A tyrosine on one helix of the target, a PH domain-containing protein from Sulfolobaceae, sits at the centre of the site, surrounded by side chains from the binder, a 124-residue nanobody. Nothing here is measured: the structures are computed, and each effect is judged from the predicted interface.

Target sequence: MSELKSILWKIIDNEAPLVDSDIVMYHVKEGILTEEDVKKWREALRLLREAYYDSYKNEKLAIEKSLKALEIVNSIVPKKPMPPEMKIRFEDLKKNIELIAKLNK

Starting binder, numbered sequentially rather than by an antibody scheme: QVQLVESGGGLVQPGGSLRLSCAASGFTFSDYDMNWVRQPPGKGLEWVSAIWGGEDRTYYADSVEGRFTIIRDNDKKMVYLQMTSLKTEDTAVYYCARVDFRGGGSGPKPLDPEGQGTQVTVSS

This is the structural model for those sequences.
């Protein structure tokens, strides 16, 4: 399994689903994120899902979609501070997507 | 109990056609992307095709694109692989596999077979 596939597998099979579950619940209960922020997050997840399959065929395209997903995630600014556990998960997710960016040299 | 049961394999001449089936049970089928993977003799697993849980996107390995078609039927919990223009290099055990983009970190591994597979032999 290539390094790209291994990182994408970790993101979309583990990290992204956990963050998605917590982000949706958190938005509904606490008002930390807006509905527009959730739409942005869902678009980022769609791009990562596409990138996972693209990594079997076109690694350059998979990297490009992952970078776009990171750009979207970085544009999401919470209205209130995240709890530490959620913040850690979110930062770990971003860090792994950033590793993909380093493969695009 | 999760089950994926592959069928439809057989012996076929080059240029021939086969349709593989995968019957799924024990999980919420529509939540999963479904994949076909294959294991040629003496080699590791090779990804073949994928279809999204929403049925709006399909993906194919370059070696099979234009010859194979992945189809799903969420009502029947079935995935199919329609294979045409078969070549000897398509000889393999074929497995269906699922990927959960909604799992909680303990879902199935990508490309990990869960069934017995079905043998496809393309012989000149």
């Amino acid at each position: 399994m290539s390094e790209l596939k291994s990182i994408l597998w970790k993101i979309i099979d583990n990290e992204a689903p956990l963050v998605d579950s917590d982000i949706v619940m958190y938005h509904v209960k606490e008002g930390i994120l807006t509905e527009e922020d959730v739409k942005k997050w869902r678009e980022a997840l769609r791009l990562l899902r596409e990138a996972y399959y693209d990594s079997y065929k076109n690694e350059k395209l998979a990297i490009e979609k992952s970078l776009k997903a990171l750009e979207i995630v970085n544009s999401i600014v919470p209205k209130k501070p995240m709890p530490p556990e959620m913040k850690i998960r979110f930062e770990d997710l971003k860090k792994n997507i950033e590793l993909i960016a380093k493969l695009n040299k | 109990q999760v089950q994926l049961v592959e069928s439809g394999g057989g012996l076929v001449q080059p240029g021939g056609s086969l349709r593989l089936s995968c019957a799924a049970s024990g999980f919420t089928f529509s939540d999963y992307d479904m994949n076909w993977v294959r294991q040629p003799p003496g080699k590791g697993l090779e990804w073949v095709s994928a279809i999204w849980g929403g049925e709006d996107r399909t993906y194919y390995a370059d070696s099979v694109e234009g010859r194979f078609t992945i189809i799903r039927d969420n009502d029947k919990k079935m995935v199919y692989l329609q294979m045409t223009s078969l070549k000897t290099e398509d000889t393999a055990v074929y497995y269906c596999a699922r990927v959960d983009f909604r799992g909680g970190g303990s879902g199935p591994k990508p490309l990990d077979p869960e069934g017995q597979g079905t043998q496809v032999t393309v012989s000149s």

That tyrosine, target Y53, initially meets binder D33 in CDR1, A50, W52 and Y59 in CDR2, and F101 in CDR3.

## Candidate 1

With D33→W/D100→K in the binder, predicted affinity falls. Binder D33 forms a salt bridge with target R49 and a hydrogen bond to Y53, while D100 in CDR3 grazes target I12 and D13. Tryptophan cannot keep the salt bridge, a plausible cost, but the candidate has no reliable pose to confirm it.

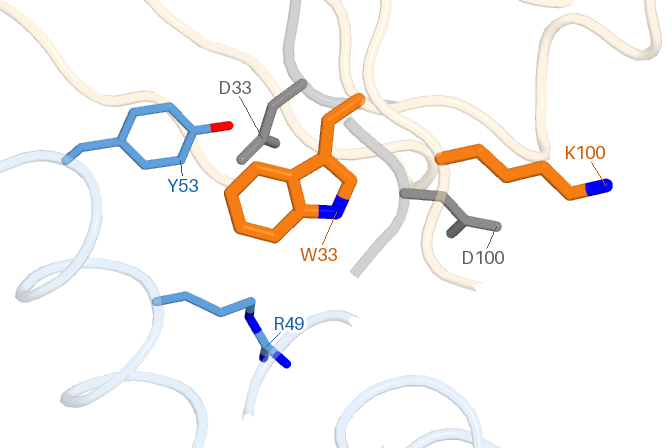
D33→W/D100→K near target R49 and Y53, with old side chains gray, new ones orange and target residues blue. Only one of the repeated predictions is pictured each time, with dashes for its possible hydrogen bonds; the description keeps to bonds found in a majority of the models.

## Candidate 2

W52→D/V99→Y seems to hurt modelled binding. Binder W52 lies across target R46, R49, E50 and Y53, and V99 in CDR3 just reaches target Y53. The new contacts are uncertain, though aspartate probably gives up the broad surface that the indole ring offers.

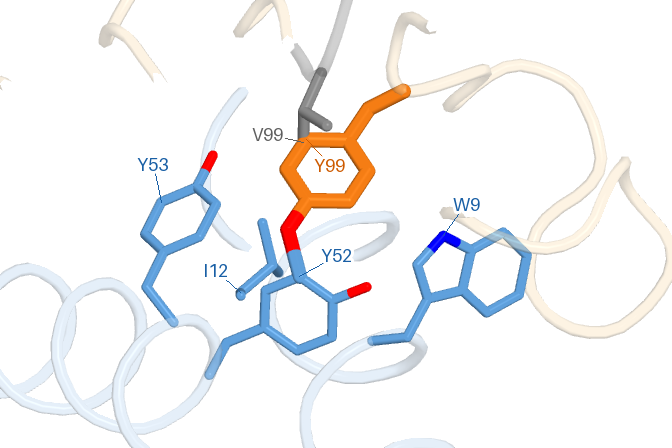
V99→Y with target W9, I12, Y52 and Y53.

## Candidate 3

For the binder carrying D33→E/Y59→L, predicted association is disfavored relative to the starting design. Both original residues rest against target Y53. Glutamate keeps the charge but reaches farther, and leucine removes an aromatic ring. Either could disturb the fit, which the model leaves unresolved.

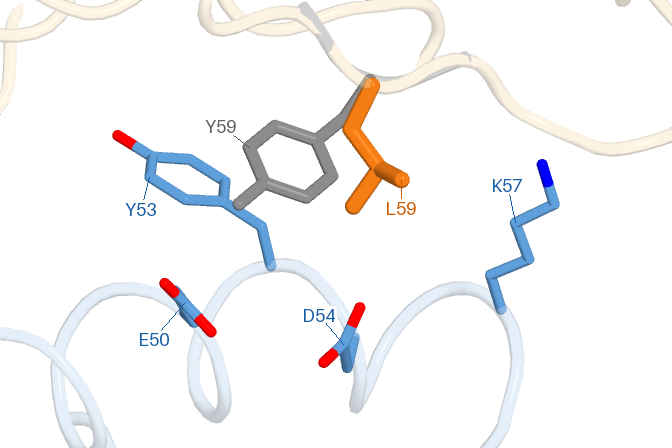
Y59→L, laid onto the earlier pose, with target E50, Y53, D54 and K57.

## Candidate 4

The D33→I/Y59→F mutant is expected to bind less avidly than the starting design. Phenylalanine preserves the ring that meets target Y53, but isoleucine can neither pair with target R49 nor hydrogen-bond through its side chain. That loss may matter, although no dependable pose emerges and the changes are not separated.

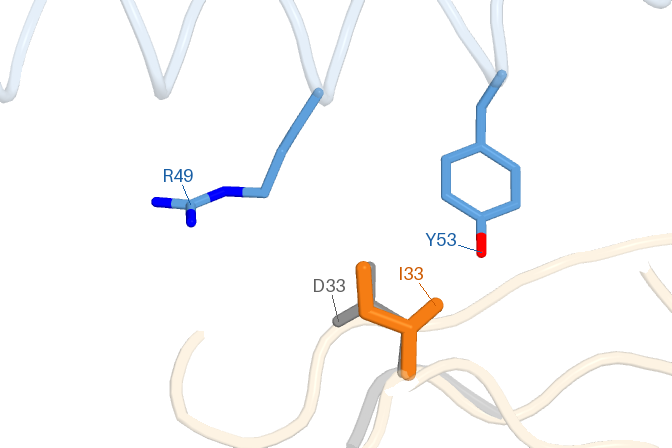
D33→I with target R49 and Y53.

## Candidate 5

Following N35→Y/Y59→L, the complex shows impaired binding in the model. Binder N35 in CDR1 only brushes target Y53, whereas Y59 packs against it. Added bulk at one position and a lost ring at the other could both unsettle that tyrosine's surroundings, but the new arrangement is unclear.

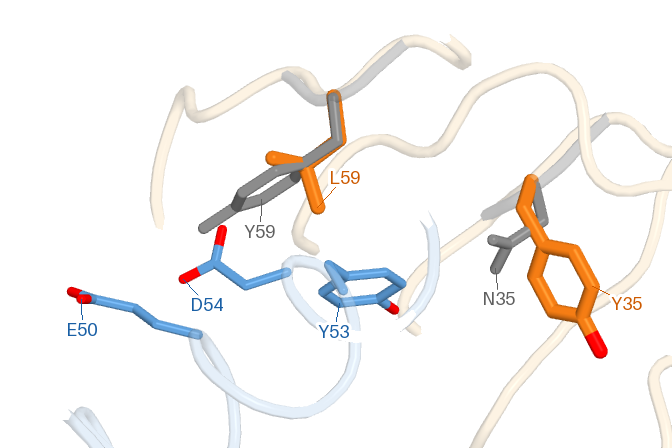
N35→Y/Y59→L, laid onto the earlier pose, with target E50, Y53 and D54.

## Candidate 6

Putting N35→D/A50→I into the binder lowers predicted affinity. The methyl group of binder A50 sits against target Y53, with binder N35 close by. Branched isoleucine may crowd the ring, and aspartate may bring an unpaired charge beside it. The candidate cannot be placed with confidence.

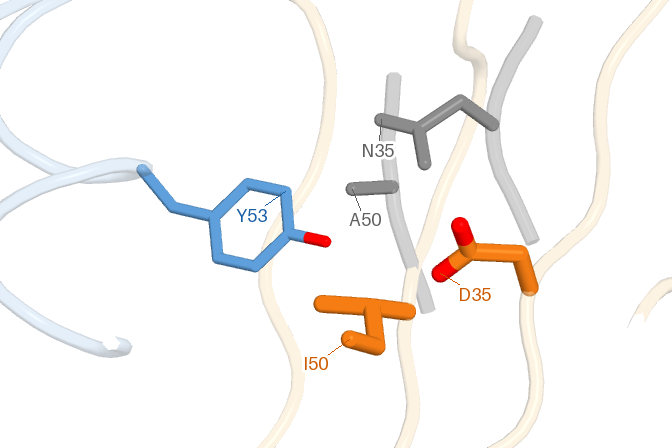
N35→D/A50→I with target Y53.

## Candidate 7

S30→D/D100→N seems to help predicted binding, and both changes carry forward. Binder position 30 in CDR1 has no stable target contact before or after. Binder N100 still skims target I12 and D13, and now P17 too. Elsewhere, binder D62 gains a salt bridge with target K57, and binder F101 loses its packing against target I12. Removing a negative charge near target D13 may ease repulsion, though neither change is tested alone.

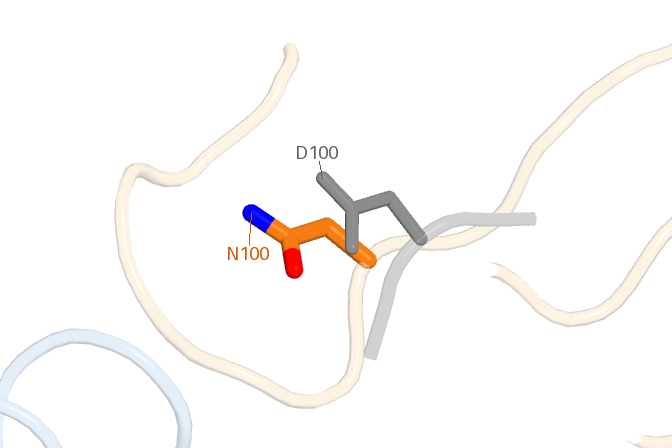
D100→N, with no target residue close enough to be drawn.

## Candidate 8

With W52→F/G54→Y in CDR2, computed association is less favorable than for the best design so far. Binder F52 keeps target R49, E50 and Y53 but no longer reaches R46. Binder Y54 grazes target R49, where glycine had no lasting contact. Binder Y59 gains packing against target E50, and V99 against target Y52, yet this may not make up for the smaller ring.

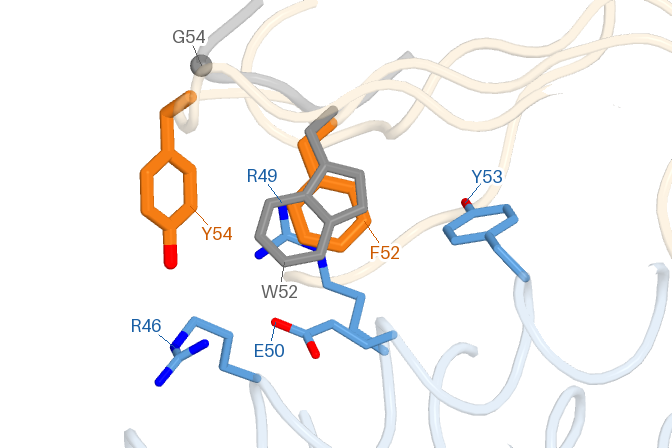
W52→F/G54→Y with target R46, R49, E50 and Y53.

## Candidate 9

The A50→K/N100→H mutant is predicted to bind far less avidly than the best design so far. Lysine puts a long, charged chain where alanine meets target Y53, and histidine enlarges a residue bordering target I12, D13 and P17. Crowding is a reasonable inference, with no trustworthy pose to check it.

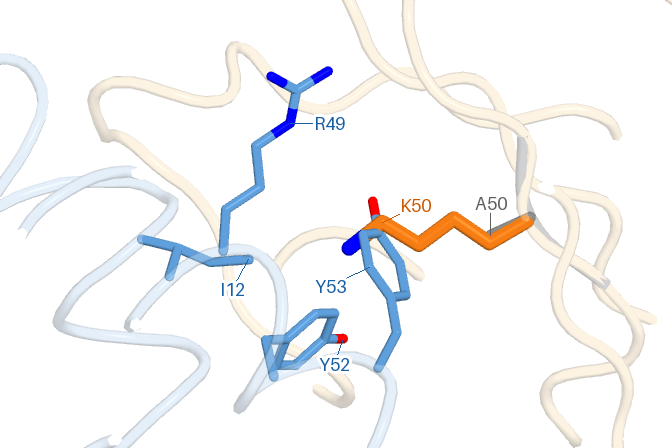
A50→K, laid onto the earlier pose, with target I12, R49, Y52 and Y53.

## Candidate 10

After N35→Q/N100→Y, modelled binding is impaired. Both binder asparagines make only light contact, N35 with target Y53 and N100 around target D13. Both replacements are larger, so light contact may not mean spare room, although their placement is uncertain.

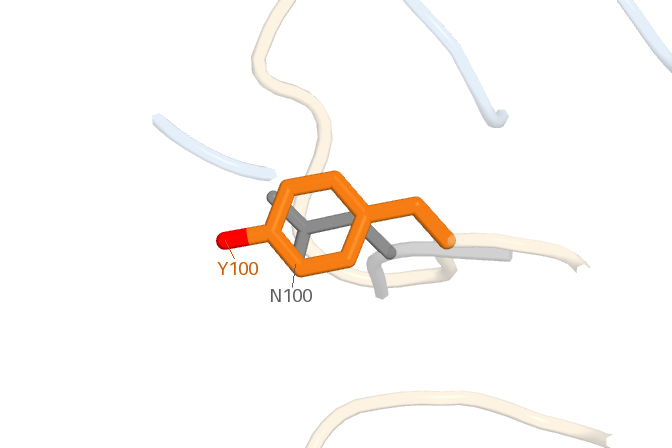
N100→Y, with no target residue near enough to show.

## Candidate 11

When D33→G/W52→R enters the binder, predicted affinity falls sharply. Glycine removes the carboxylate that holds target R49 and Y53, and arginine replaces the indole with a positive charge near target R46 and R49. The pose is unresolved, but attraction plausibly gives way to repulsion.

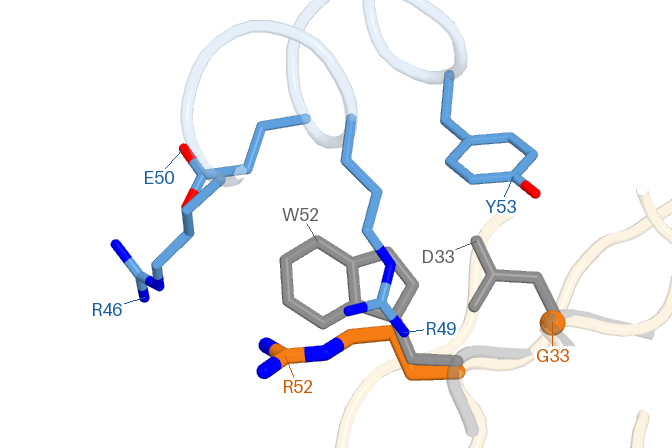
D33→G/W52→R, laid onto the earlier pose, with target R46, R49, E50 and Y53.

## Candidate 12

A50→I/G53→K appears to hurt computed binding badly. Isoleucine again enlarges the alanine facing target Y53, while lysine replaces a CDR2 glycine at the edge of target R49. Crowding and like-charge repulsion may both contribute, though the model settles on no convincing arrangement.

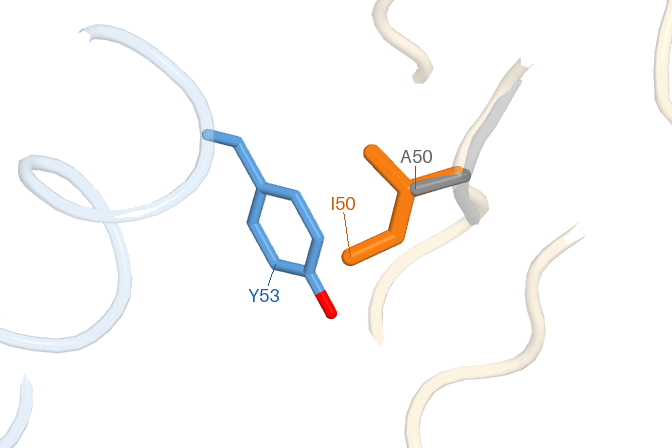
A50→I, laid onto the earlier pose, with target Y53.

## Candidate 13

For the binder carrying S106→G/D112→N, predicted association is strongly favored over the best design so far, and both changes are kept. Their own contacts do not explain this: position 106 still only brushes target D13, and 112 still has no regular partner.

The differences lie elsewhere. The backbones of binder G53 and P108 gain hydrogen bonds to target R49 and W9, respectively, and binder E55 forms a salt bridge with target R46. Binder V99 loses its packing against target W9. Glycine's flexibility or the removal of a charge may let the binder settle differently.

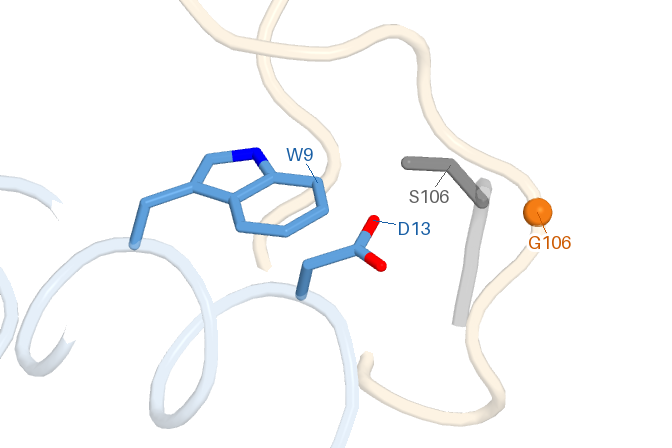
S106→G with target W9 and D13.

## Candidate 14

The N35→W/V99→Y mutant is expected to bind much less avidly than the best design so far. In that design, binder V99 nestles against target I12 and Y52, and binder N35 lightly meets target Y53. Large aromatic rings probably overfill this space, but the new contacts cannot be assigned reliably.

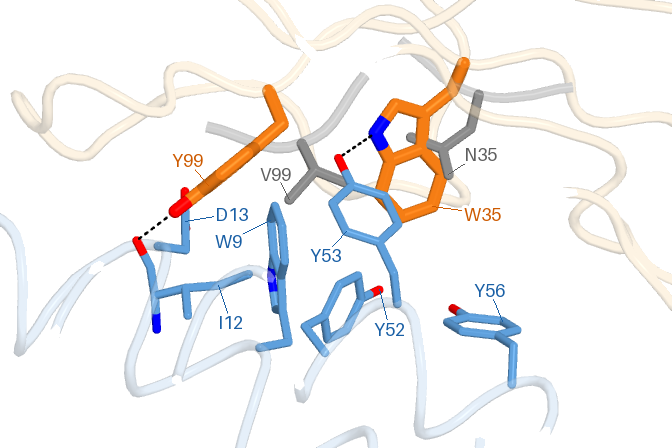
N35→W/V99→Y with target W9, I12, D13, Y52, Y53 and Y56.

## Candidate 15

Following A50→N/R57→G, predicted binding is severely impaired. Binder R57 in CDR2 packs against target E50 and forms a salt bridge with it, despite lying near target R46. Glycine cannot do either, and asparagine puts a larger, polar group beside target Y53. Without a credible pose, either remains a possible cause.

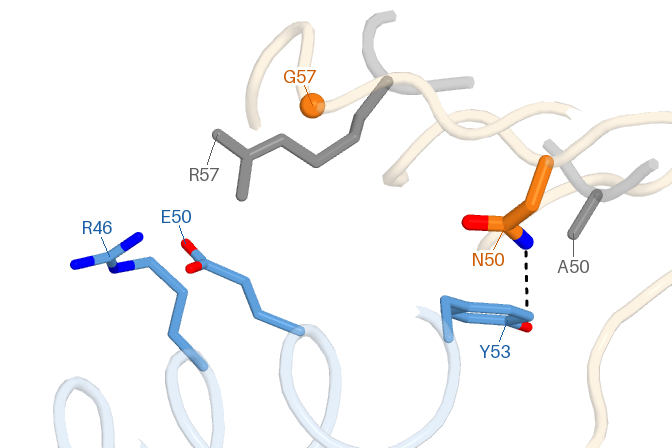
A50→N/R57→G with target R46, E50 and Y53.

## Candidate 16

Introducing E55→R/Y59→K into CDR2 lowers predicted affinity steeply. Binder R55 loses the salt bridge to target R46. Binder K59 still lies against target Y53 and pairs with target D54, but approaches the like-charged target K65.

Binder N35 gains a hydrogen bond to target Y53, W47 packs against that tyrosine, and F101 regains target I12. However, binder W52 and R57 lose packing against target R46 and E50, respectively, and binder G53 loses its hydrogen bond to target R49. The added positive charge may loosen CDR2 from this arginine-bearing surface.

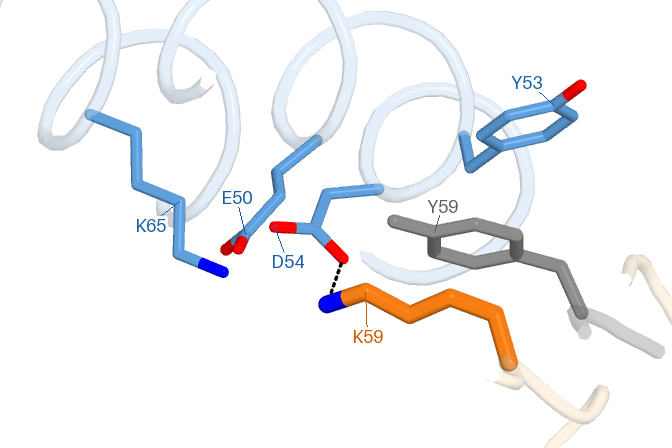
Y59→K with target E50, Y53, D54 and K65.

## Candidate 17

R57→N/Y59→M seems to weaken modelled binding. Binder N57 only skims target R46 and E50, giving up the E50 salt bridge, while M59 packs against target Y53 and D54. Binder W47 gains packing against target Y53, and P108 loses its hydrogen bond to target W9. The lost polar contacts appear to outweigh the new packing and any relief of repulsion near target R46.

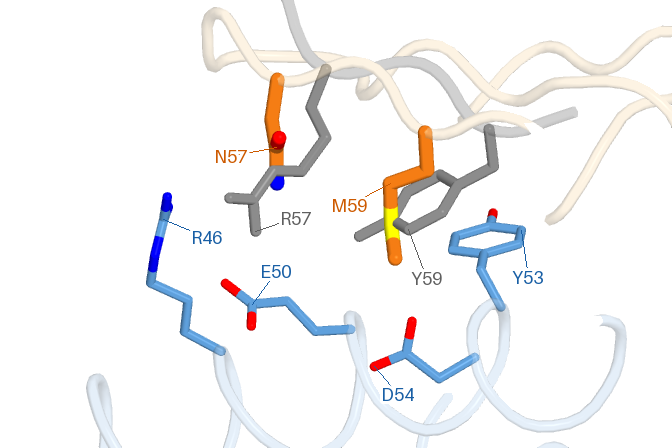
R57→N/Y59→M with target R46, E50, Y53 and D54.

## What the predictions favor

The best design overall is candidate 13, which carries S30→D/D100→N/S106→G/D112→N. It is predicted to bind far better than the start, with moderate confidence in its interface.

Final sequence: QVQLVESGGGLVQPGGSLRLSCAASGFTFDDYDMNWVRQPPGKGLEWVSAIWGGEDRTYYADSVEGRFTIIRDNDKKMVYLQMTSLKTEDTAVYYCARVNFRGGGGGPKPLNPEGQGTQVTVSS

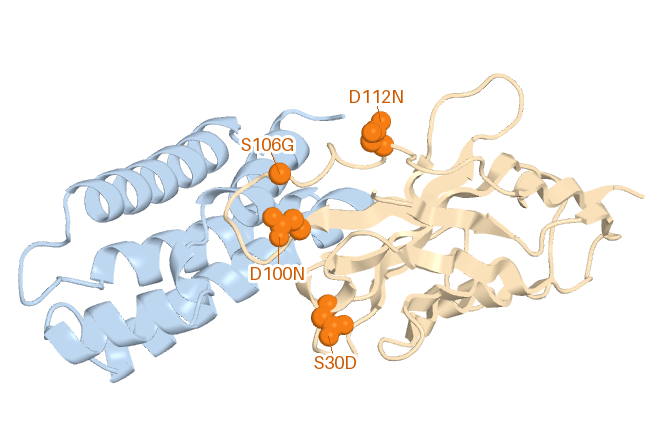
The whole final complex, with the target pale blue, the binder pale orange and side chains that differ from the start as orange spheres.

Because every candidate pairs two changes, preferences at single positions are inferences. Around target R49 and Y53, the predictions favor a binder with a short acid at 33, tryptophan at 52, tyrosine at 59 and compact residues at 35, 50 and 53. They also favor complementary charges: binder E55 against target R46, binder R57 against target E50, and framework D62 and E65 against target K57.

On the other side of the site, binder V99 and P110 supply compact nonpolar surfaces for the patch around target W9, I12 and Y52. Target D13 hydrogen-bonds with the binder's neutral N100 and the backbones of G104, G105 and G107. The favored design also has glycine at 106 and asparagine at 112, whose effect may be indirect.

The predictions argue against extra bulk at binder 35, 50, 99 and 100, loss of the D33 carboxylate or W52 indole, and new positive charge facing target R46 and R49.